A methionine on one strand of the target, chorismate mutase from Tissierellia, lies beneath a cluster of side chains from the starting minibinder. The binder rests two helices on the surrounding surface and pairs a short strand with the target's backbone.

The target sequence is: MIAIRGAITIENDTKEEVFKASKELIQEIVKRNSIDEKNIISIITTCTKDIRSAYPGPGIRDANIDVPILSMQEMDVEGALNLCIRFILHVDKDIVPKHVYLKKAVGLRPDYKEDN

The binder starts as: SQVKRMFRRLYQMFAENGDYELARELGQHLAANLPKEVAELFFTDPEKFIDEFDQMYKNGELAKYNIEVDLPS

Here is the predicted structure of the unmutated complex.
Amino acid sequence: MIAIRGAITIENDTKEEVFKASKELIQEIVKRNSIDEKNIISIITTCTKDIRSAYPGPGIRDANIDVPILSMQEMDVEGALNLCIRFILHVDKDIVPKHVYLKKAVGLRPDYKEDN
Amino acid sequence: SQVKRMFRRLYQMFAENGDYELARELGQHLAANLPKEVAELFFTDPEKFIDEFDQMYKNGELAKYNIEVDLPS
């Protein structure tokens, strides 16, 4: 049993962008890890405080993922990435997790290098 | 209830994997959203936390803490 992490950013805080980004993120996670709905026990989502238009759940459902979803506001840490949606999938499959970071969230990858 | 089962499954996963860093991360998010008294129960009294959280869910009180539970159909 493993945890798979993911993150994606949006440009504007709208329901449409939240749902689209959430769908895109969950679809990439399941694709890259070769898992399906039955392997997913639950999903925890967080959004940064500047995302107030919607929860990610409807976007995940639109990808035909029908599992328990717990959604919360991300802990407010100074200097953290803005307009960010994060997932933690709890997966009942014995695989090496492939974490997925999309859009501006690519900088959160452990092996990512970016000049500042 | 489905909420209680979800959290019991999560606690079981943390124990089976020894992944207390994942549990700590979830606890930090809970503490950022819930009253401190309730959030502290997540680590100190899991069964009481589960009962309190389930009651808040049934009473429709989670939304005022920016928490949503979206259960499968």

Every structure here, and every gain, loss or tie, is a computed estimate rather than a measurement. Each round alters the best design so far, the incumbent, which at first is the starting binder.

What happens with D70E? The binder's Asp70, on its strand, forms a salt bridge and a backbone hydrogen bond with the target's Arg61, and pairs its backbone with Ile69. The predicted effect is neutral, so the starting design stays. Glu70 keeps only the pairing with Ile69, which suggests that the links to Arg61 are dispensable here.

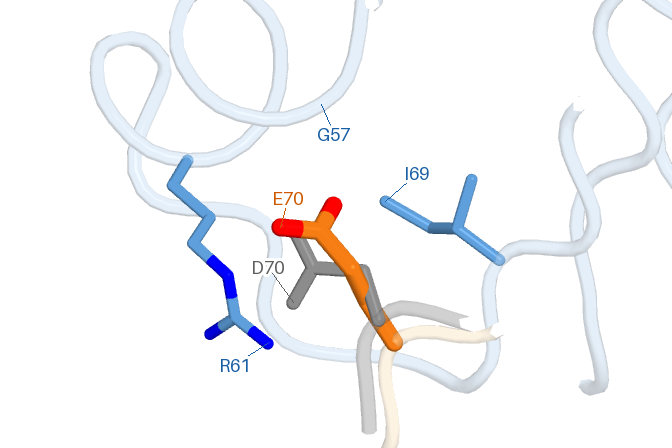
D70E beside the target's Gly57, Arg61 and Ile69, with the old side chain gray, the new one orange and target residues blue. Dashes in these pictures mark polar contacts in a single prediction; the text counts only contacts that most of the models share.

What does H29L do in the second helix, where the binder's His29 lies against the target's Thr46, Met72 and Glu74? It is predicted to stabilize the complex and becomes the incumbent. Leu29 keeps Thr46 and Met72 but leaves Glu74. A nonpolar side chain probably suits the methionine and the threonine's methyl group better than a polar ring does.

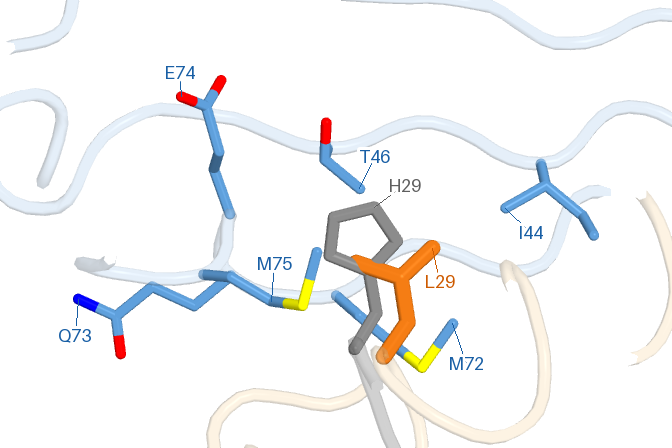
H29L among the target's Thr46, Met72 and Glu74.

How does L71I fare, given that the binder's Leu71, in the closing loop, only grazes the target's Arg61 and Pro68? It underperforms in silico and is dropped. Ile71 settles against Pro68, and the binder's Arg9 gains a salt bridge to the target's Asp92, but the binder's Ser73 loses its backbone hydrogen bond to Asp66. Branching close to the backbone may disturb the loop's shape.

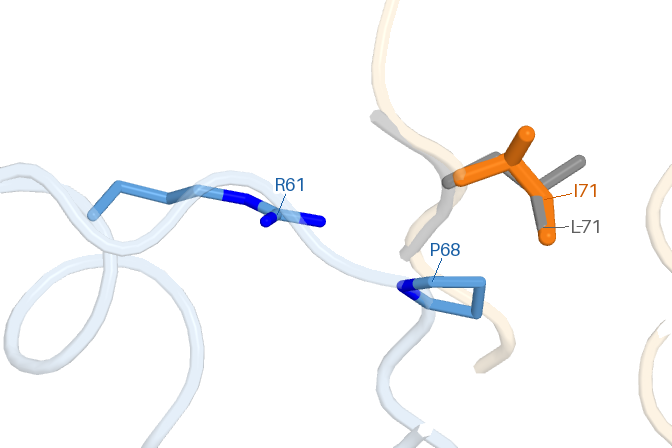
L71I near the target's Arg61 and Pro68.

What follows from reversing a charge with E68K? The binder's Glu68 leans on the target's Tyr55 and pairs its backbone with Ser71. By the model, binding is about as likely as before, and the incumbent stands. Lys68 makes the same contacts, although the binder's Asp70 loses its salt bridge to Arg61. Charge at position 68 seems to matter little.

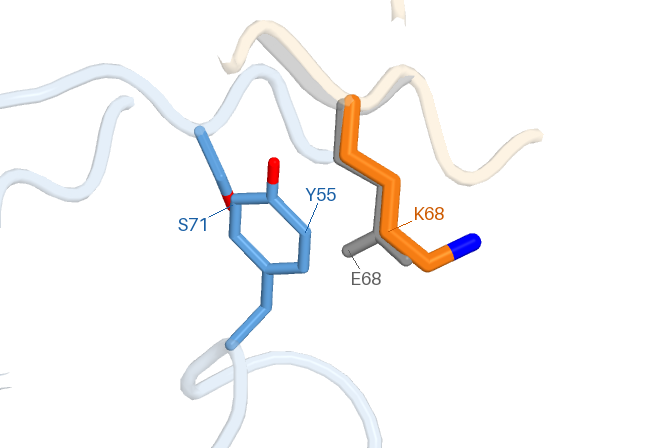
E68K with the target's Tyr55 and Ser71.

And if D70Q removes the charge from the binder's Asp70, partner of the target's Arg61 and Ile69? The design performs on a par with the incumbent in silico and is not kept. Gln70 retains the backbone pairing, lies against Gly57, Arg61 and Ile69, and hydrogen-bonds to Gly57's backbone. Again the salt bridge looks optional, while the pairing persists.

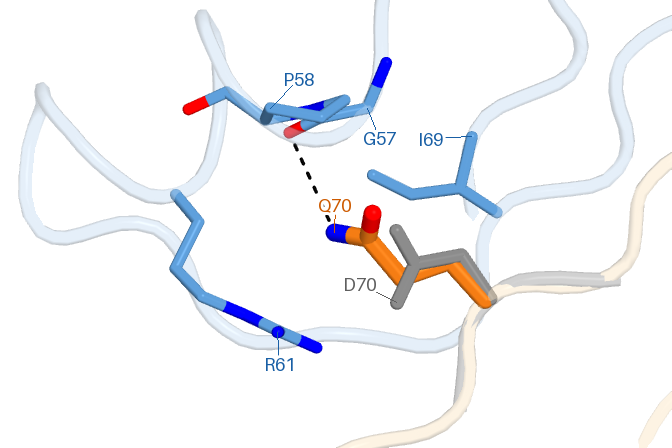
D70Q beside the target's Gly57, Arg61 and Ile69.

What do Q28M and P72N do together? The binder's Gln28, in the second helix, brushes the target's Met75, while its Pro72 nestles against the loop of Asp66, Val67 and Pro68. The result is expected to be a much weaker binder and is discarded. Met28 finds no lasting partner. Asn72 touches Arg61 and hydrogen-bonds to Asp66, but leaves Val67 and Pro68, and the binder's Ser73 loses its backbone bond to Asp66. Losing proline's rigid, nonpolar ring is a plausible cause, though neither substitution is tested alone.

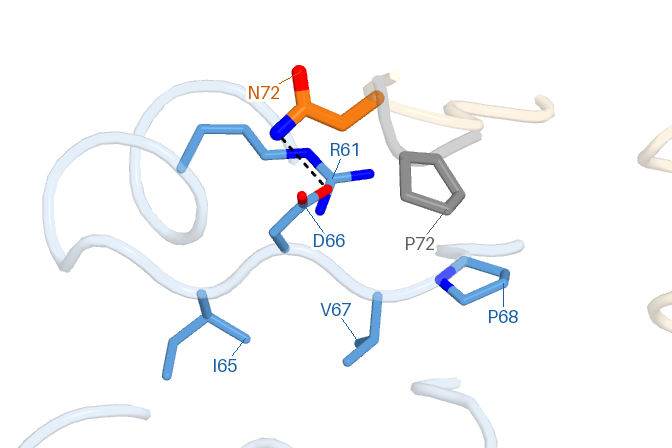
P72N near the target's Arg61, Asp66, Val67 and Pro68.

Where does E16Q lead, when the binder's Glu16, in the first helix, scarcely reaches the target's Met1? No real change is predicted, and the incumbent remains. Gln16 is just as marginal, so this position probably contributes little with or without a charge.

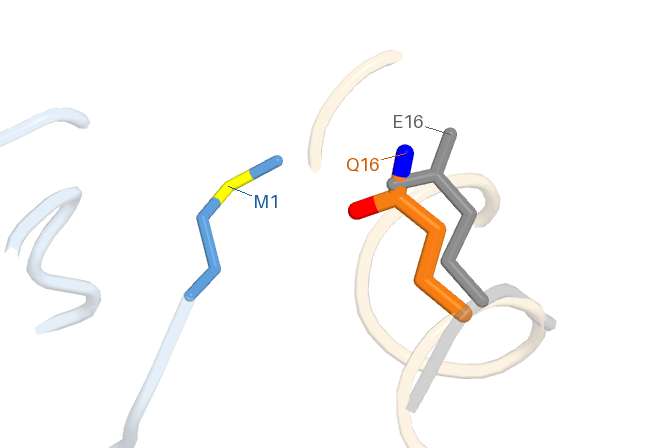
E16Q near the target's Met1.

What about L22D, which puts an acid in the second helix where the binder's Leu22 rests on the target's Ala3? The model finds this design more likely to bind, and it takes over as incumbent. Asp22 gives up Ala3 and forms a salt bridge with the target's Arg5. Pairing with that positive charge apparently offers more than a small hydrophobic contact does.

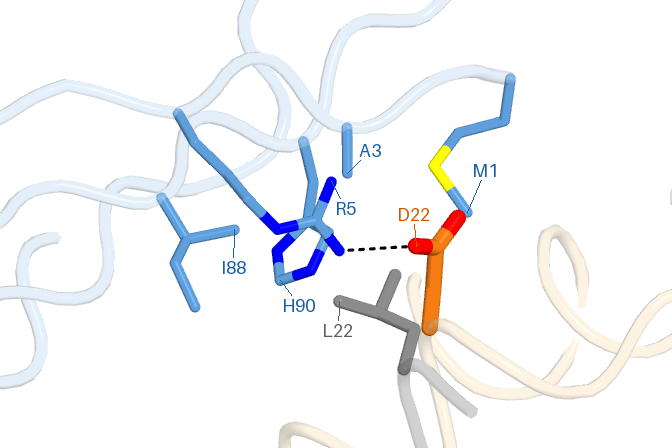
L22D with the target's Ala3 and Arg5.

How do D22E and L71G behave as a pair? The binder's Asp22 holds the target's Arg5, and its Leu71 skims Arg61 and Pro68. The pair is predicted to destabilize the complex, so Asp22 and Leu71 stay. Glu22 still bridges to Arg5, while Gly71 hardly meets the target's loop. The binder's Asp70 and Ser73 lose their backbone bonds to Arg61 and Asp66, and its Glu25 comes off Ile88. Glycine may slacken the tail, but the longer acid could share the blame.

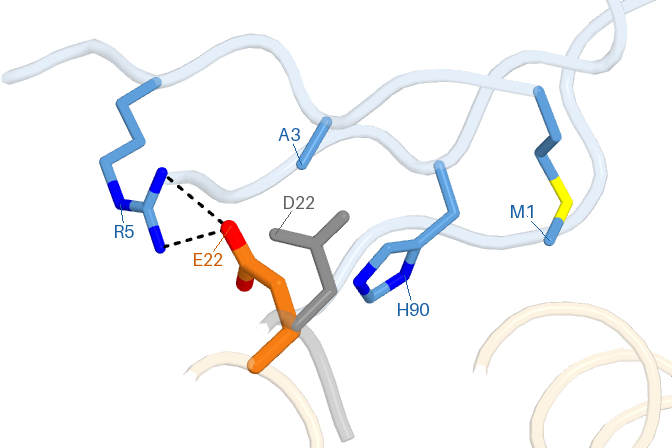
D22E with the target's Arg5.

What comes of L26Q with L30I, both in the second helix? The binder's Leu26 sits on the target's Ile44, and its Leu30 on Met72. The predicted effect is negligible, and both leucines remain. Gln26 shifts to Ile88 and hydrogen-bonds to His90, while Ile30 touches Leu70 as well as Met72. The binder's Asn17, meanwhile, lets go of the target's Met1. Gains and losses may simply cancel.

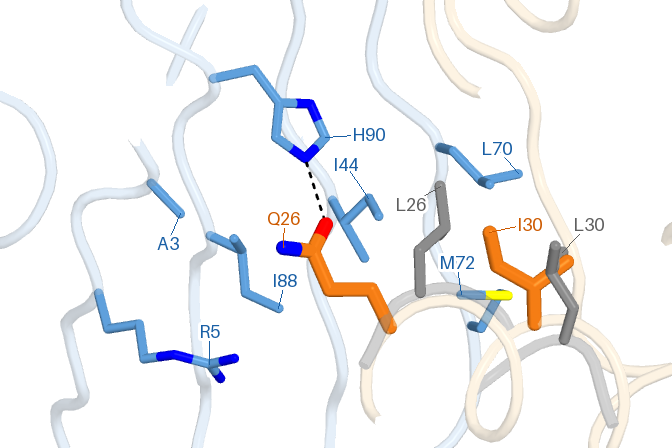
L26Q and L30I among the target's Ile44, Leu70, Met72, Ile88 and His90.

What does E68N do to the binder's strand, where Glu68 meets the target's Tyr55 and Ser71? It is expected to be neither a stronger nor a weaker binder and is set aside. Asn68 preserves both contacts. With acid, base and amide all tolerated, the backbone pairing probably counts for more than the side chain.

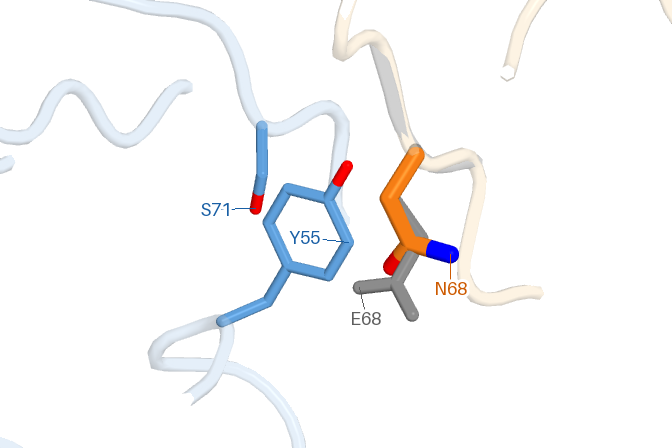
E68N with the target's Tyr55 and Ser71.

How about M13A together with A32N? In the first helix the binder's Met13 covers the target's Met1 and Ile41; in the second, Ala32 only just reaches Met75. This design outperforms the incumbent in silico and replaces it. Ala13 keeps Met1 alone, while Asn32 lies against Met75 and hydrogen-bonds to the backbone of Gln73. That bond may secure the helix, and the smaller residue may ease the fit, but the credit cannot be divided.

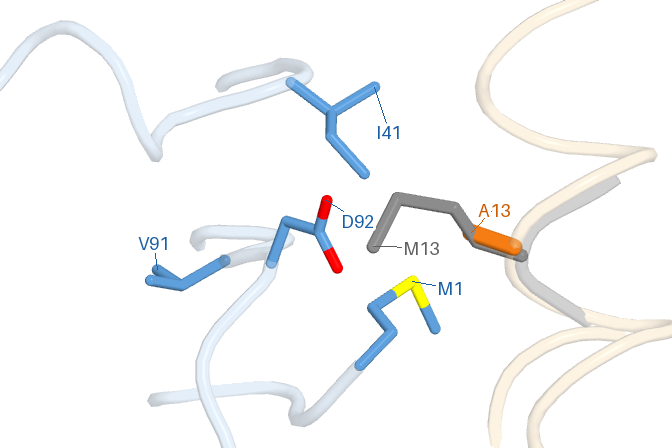
M13A near the target's Met1 and Ile41.

What if L10N places an amide in the first helix, where the binder's Leu10 presses on the target's Ile41, Ser42 and His90? The predicted effect is negative, and leucine is retained. Asn10 trades that packing for a hydrogen bond to Ser42. The bond probably cannot repay the lost nonpolar surface and the cost of stripping water from an amide.

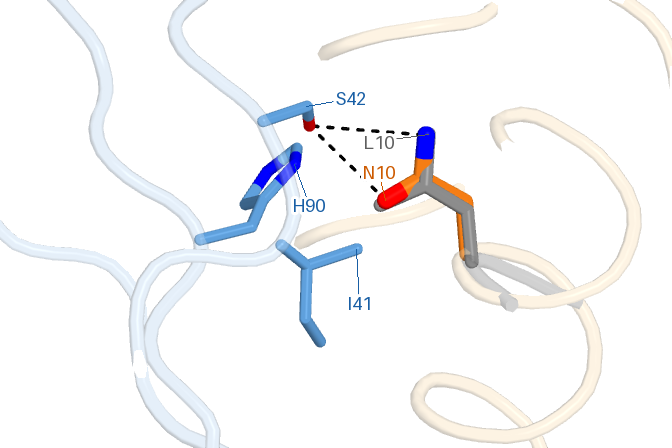
L10N among the target's Ile41, Ser42 and His90.

What is the effect of F14A with D22I? The binder's Phe14, in the first helix, rests on the target's Met1, and its Asp22 pairs with Arg5. By the model, the variant is less likely to bind, so it goes no further. Ala14 all but loses Met1. Ile22 touches Met1, Ile2, Ala3 and His90 but cannot form the salt bridge. This fits a preference for aspartate, although removing the aromatic ring could also be responsible.

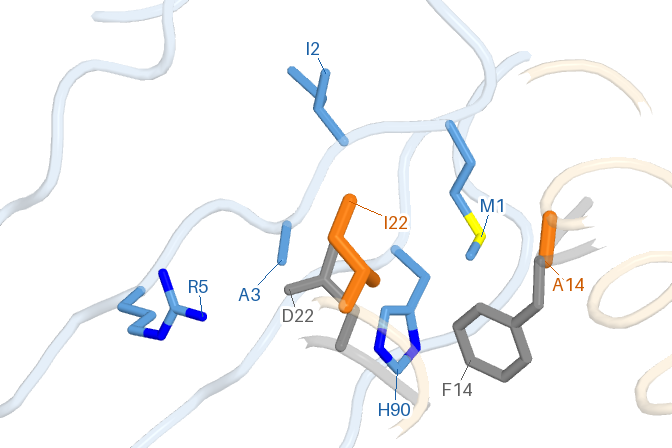
D22I and F14A near the target's Met1, Ala3, Arg5 and His90.

How does the complex respond to L26G with E68L? The binder's Leu26 covers the target's Ile44, and its Glu68 meets Tyr55 and Ser71. The model predicts marked destabilization, and the incumbent holds. Leu68 keeps its predecessor's contacts, but Gly26 makes only glancing contact with Ile44 and His90. Further along that helix, the binder's Leu29 leaves Met72 and its Asn32 loses the bond to Gln73. Glycine is the likelier culprit, since it leaves a gap and favors helices poorly, but this round does not isolate it.

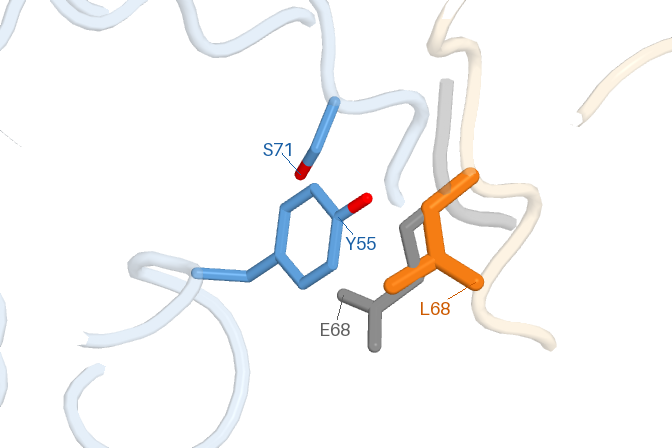
E68L with the target's Tyr55 and Ser71.

What does S73K change at the binder's tip, where Ser73 hydrogen-bonds through its backbone to the target's Asp66? The predicted effect is essentially nil, and serine stays. Lys73 makes the same bond, which presumably depends little on the side chain, while the binder's Leu71 loses a backbone bond to Arg61.

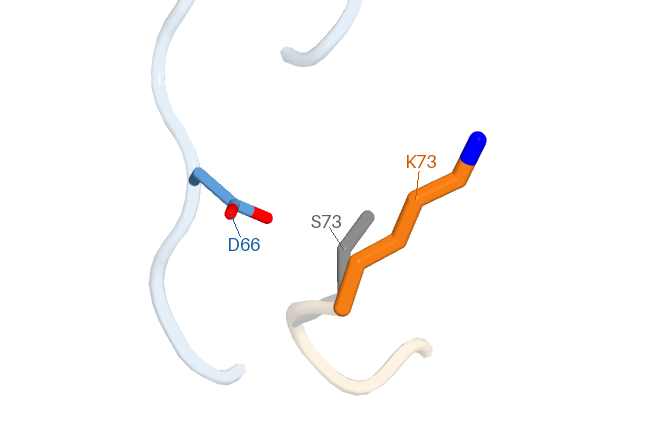
S73K beside the target's Asp66.

The best design overall carries H29L, L22D, M13A and A32N. It is expected to be a far stronger binder than the start, and its interface is modelled with confidence.

Its sequence is: SQVKRMFRRLYQAFAENGDYEDARELGQLLANNLPKEVAELFFTDPEKFIDEFDQMYKNGELAKYNIEVDLPS

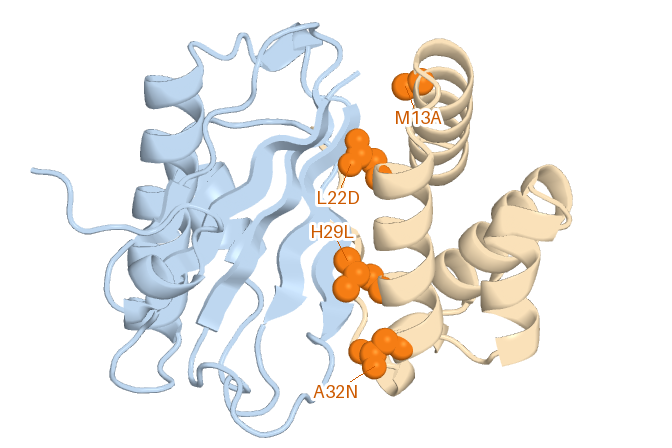
The final complex, with the target pale blue, the binder pale orange and side chains that differ from the start shown as orange spheres.

What, then, does this target want? The predictions favor nonpolar side chains at binder position 10, over the target's Ile41, Ser42 and His90, and at 29, over Thr46 and Met72. Leucine serves at both, and also at 26 and 30, where glutamine and isoleucine are tolerated together. They favor aspartate at 22, joining the binder's Glu25 at the target's Arg5. Alanine at 13 and asparagine at 32, which reaches the target's Gln73 backbone, are favored as a pair.

Binder positions 68 and 70 pair their backbones with the target's Ser71 and Ile69 and accept several polar side chains. The predictions favor keeping the binder's Leu71 and Pro72, since every round that alters either one fares worse and loses the tail's backbone bond to the target's Asp66. They argue against asparagine at 10 and isoleucine at 71 and, less certainly because these come with other substitutions, against glycine at 26 or 71 and stripping the ring from Phe14 in the binder.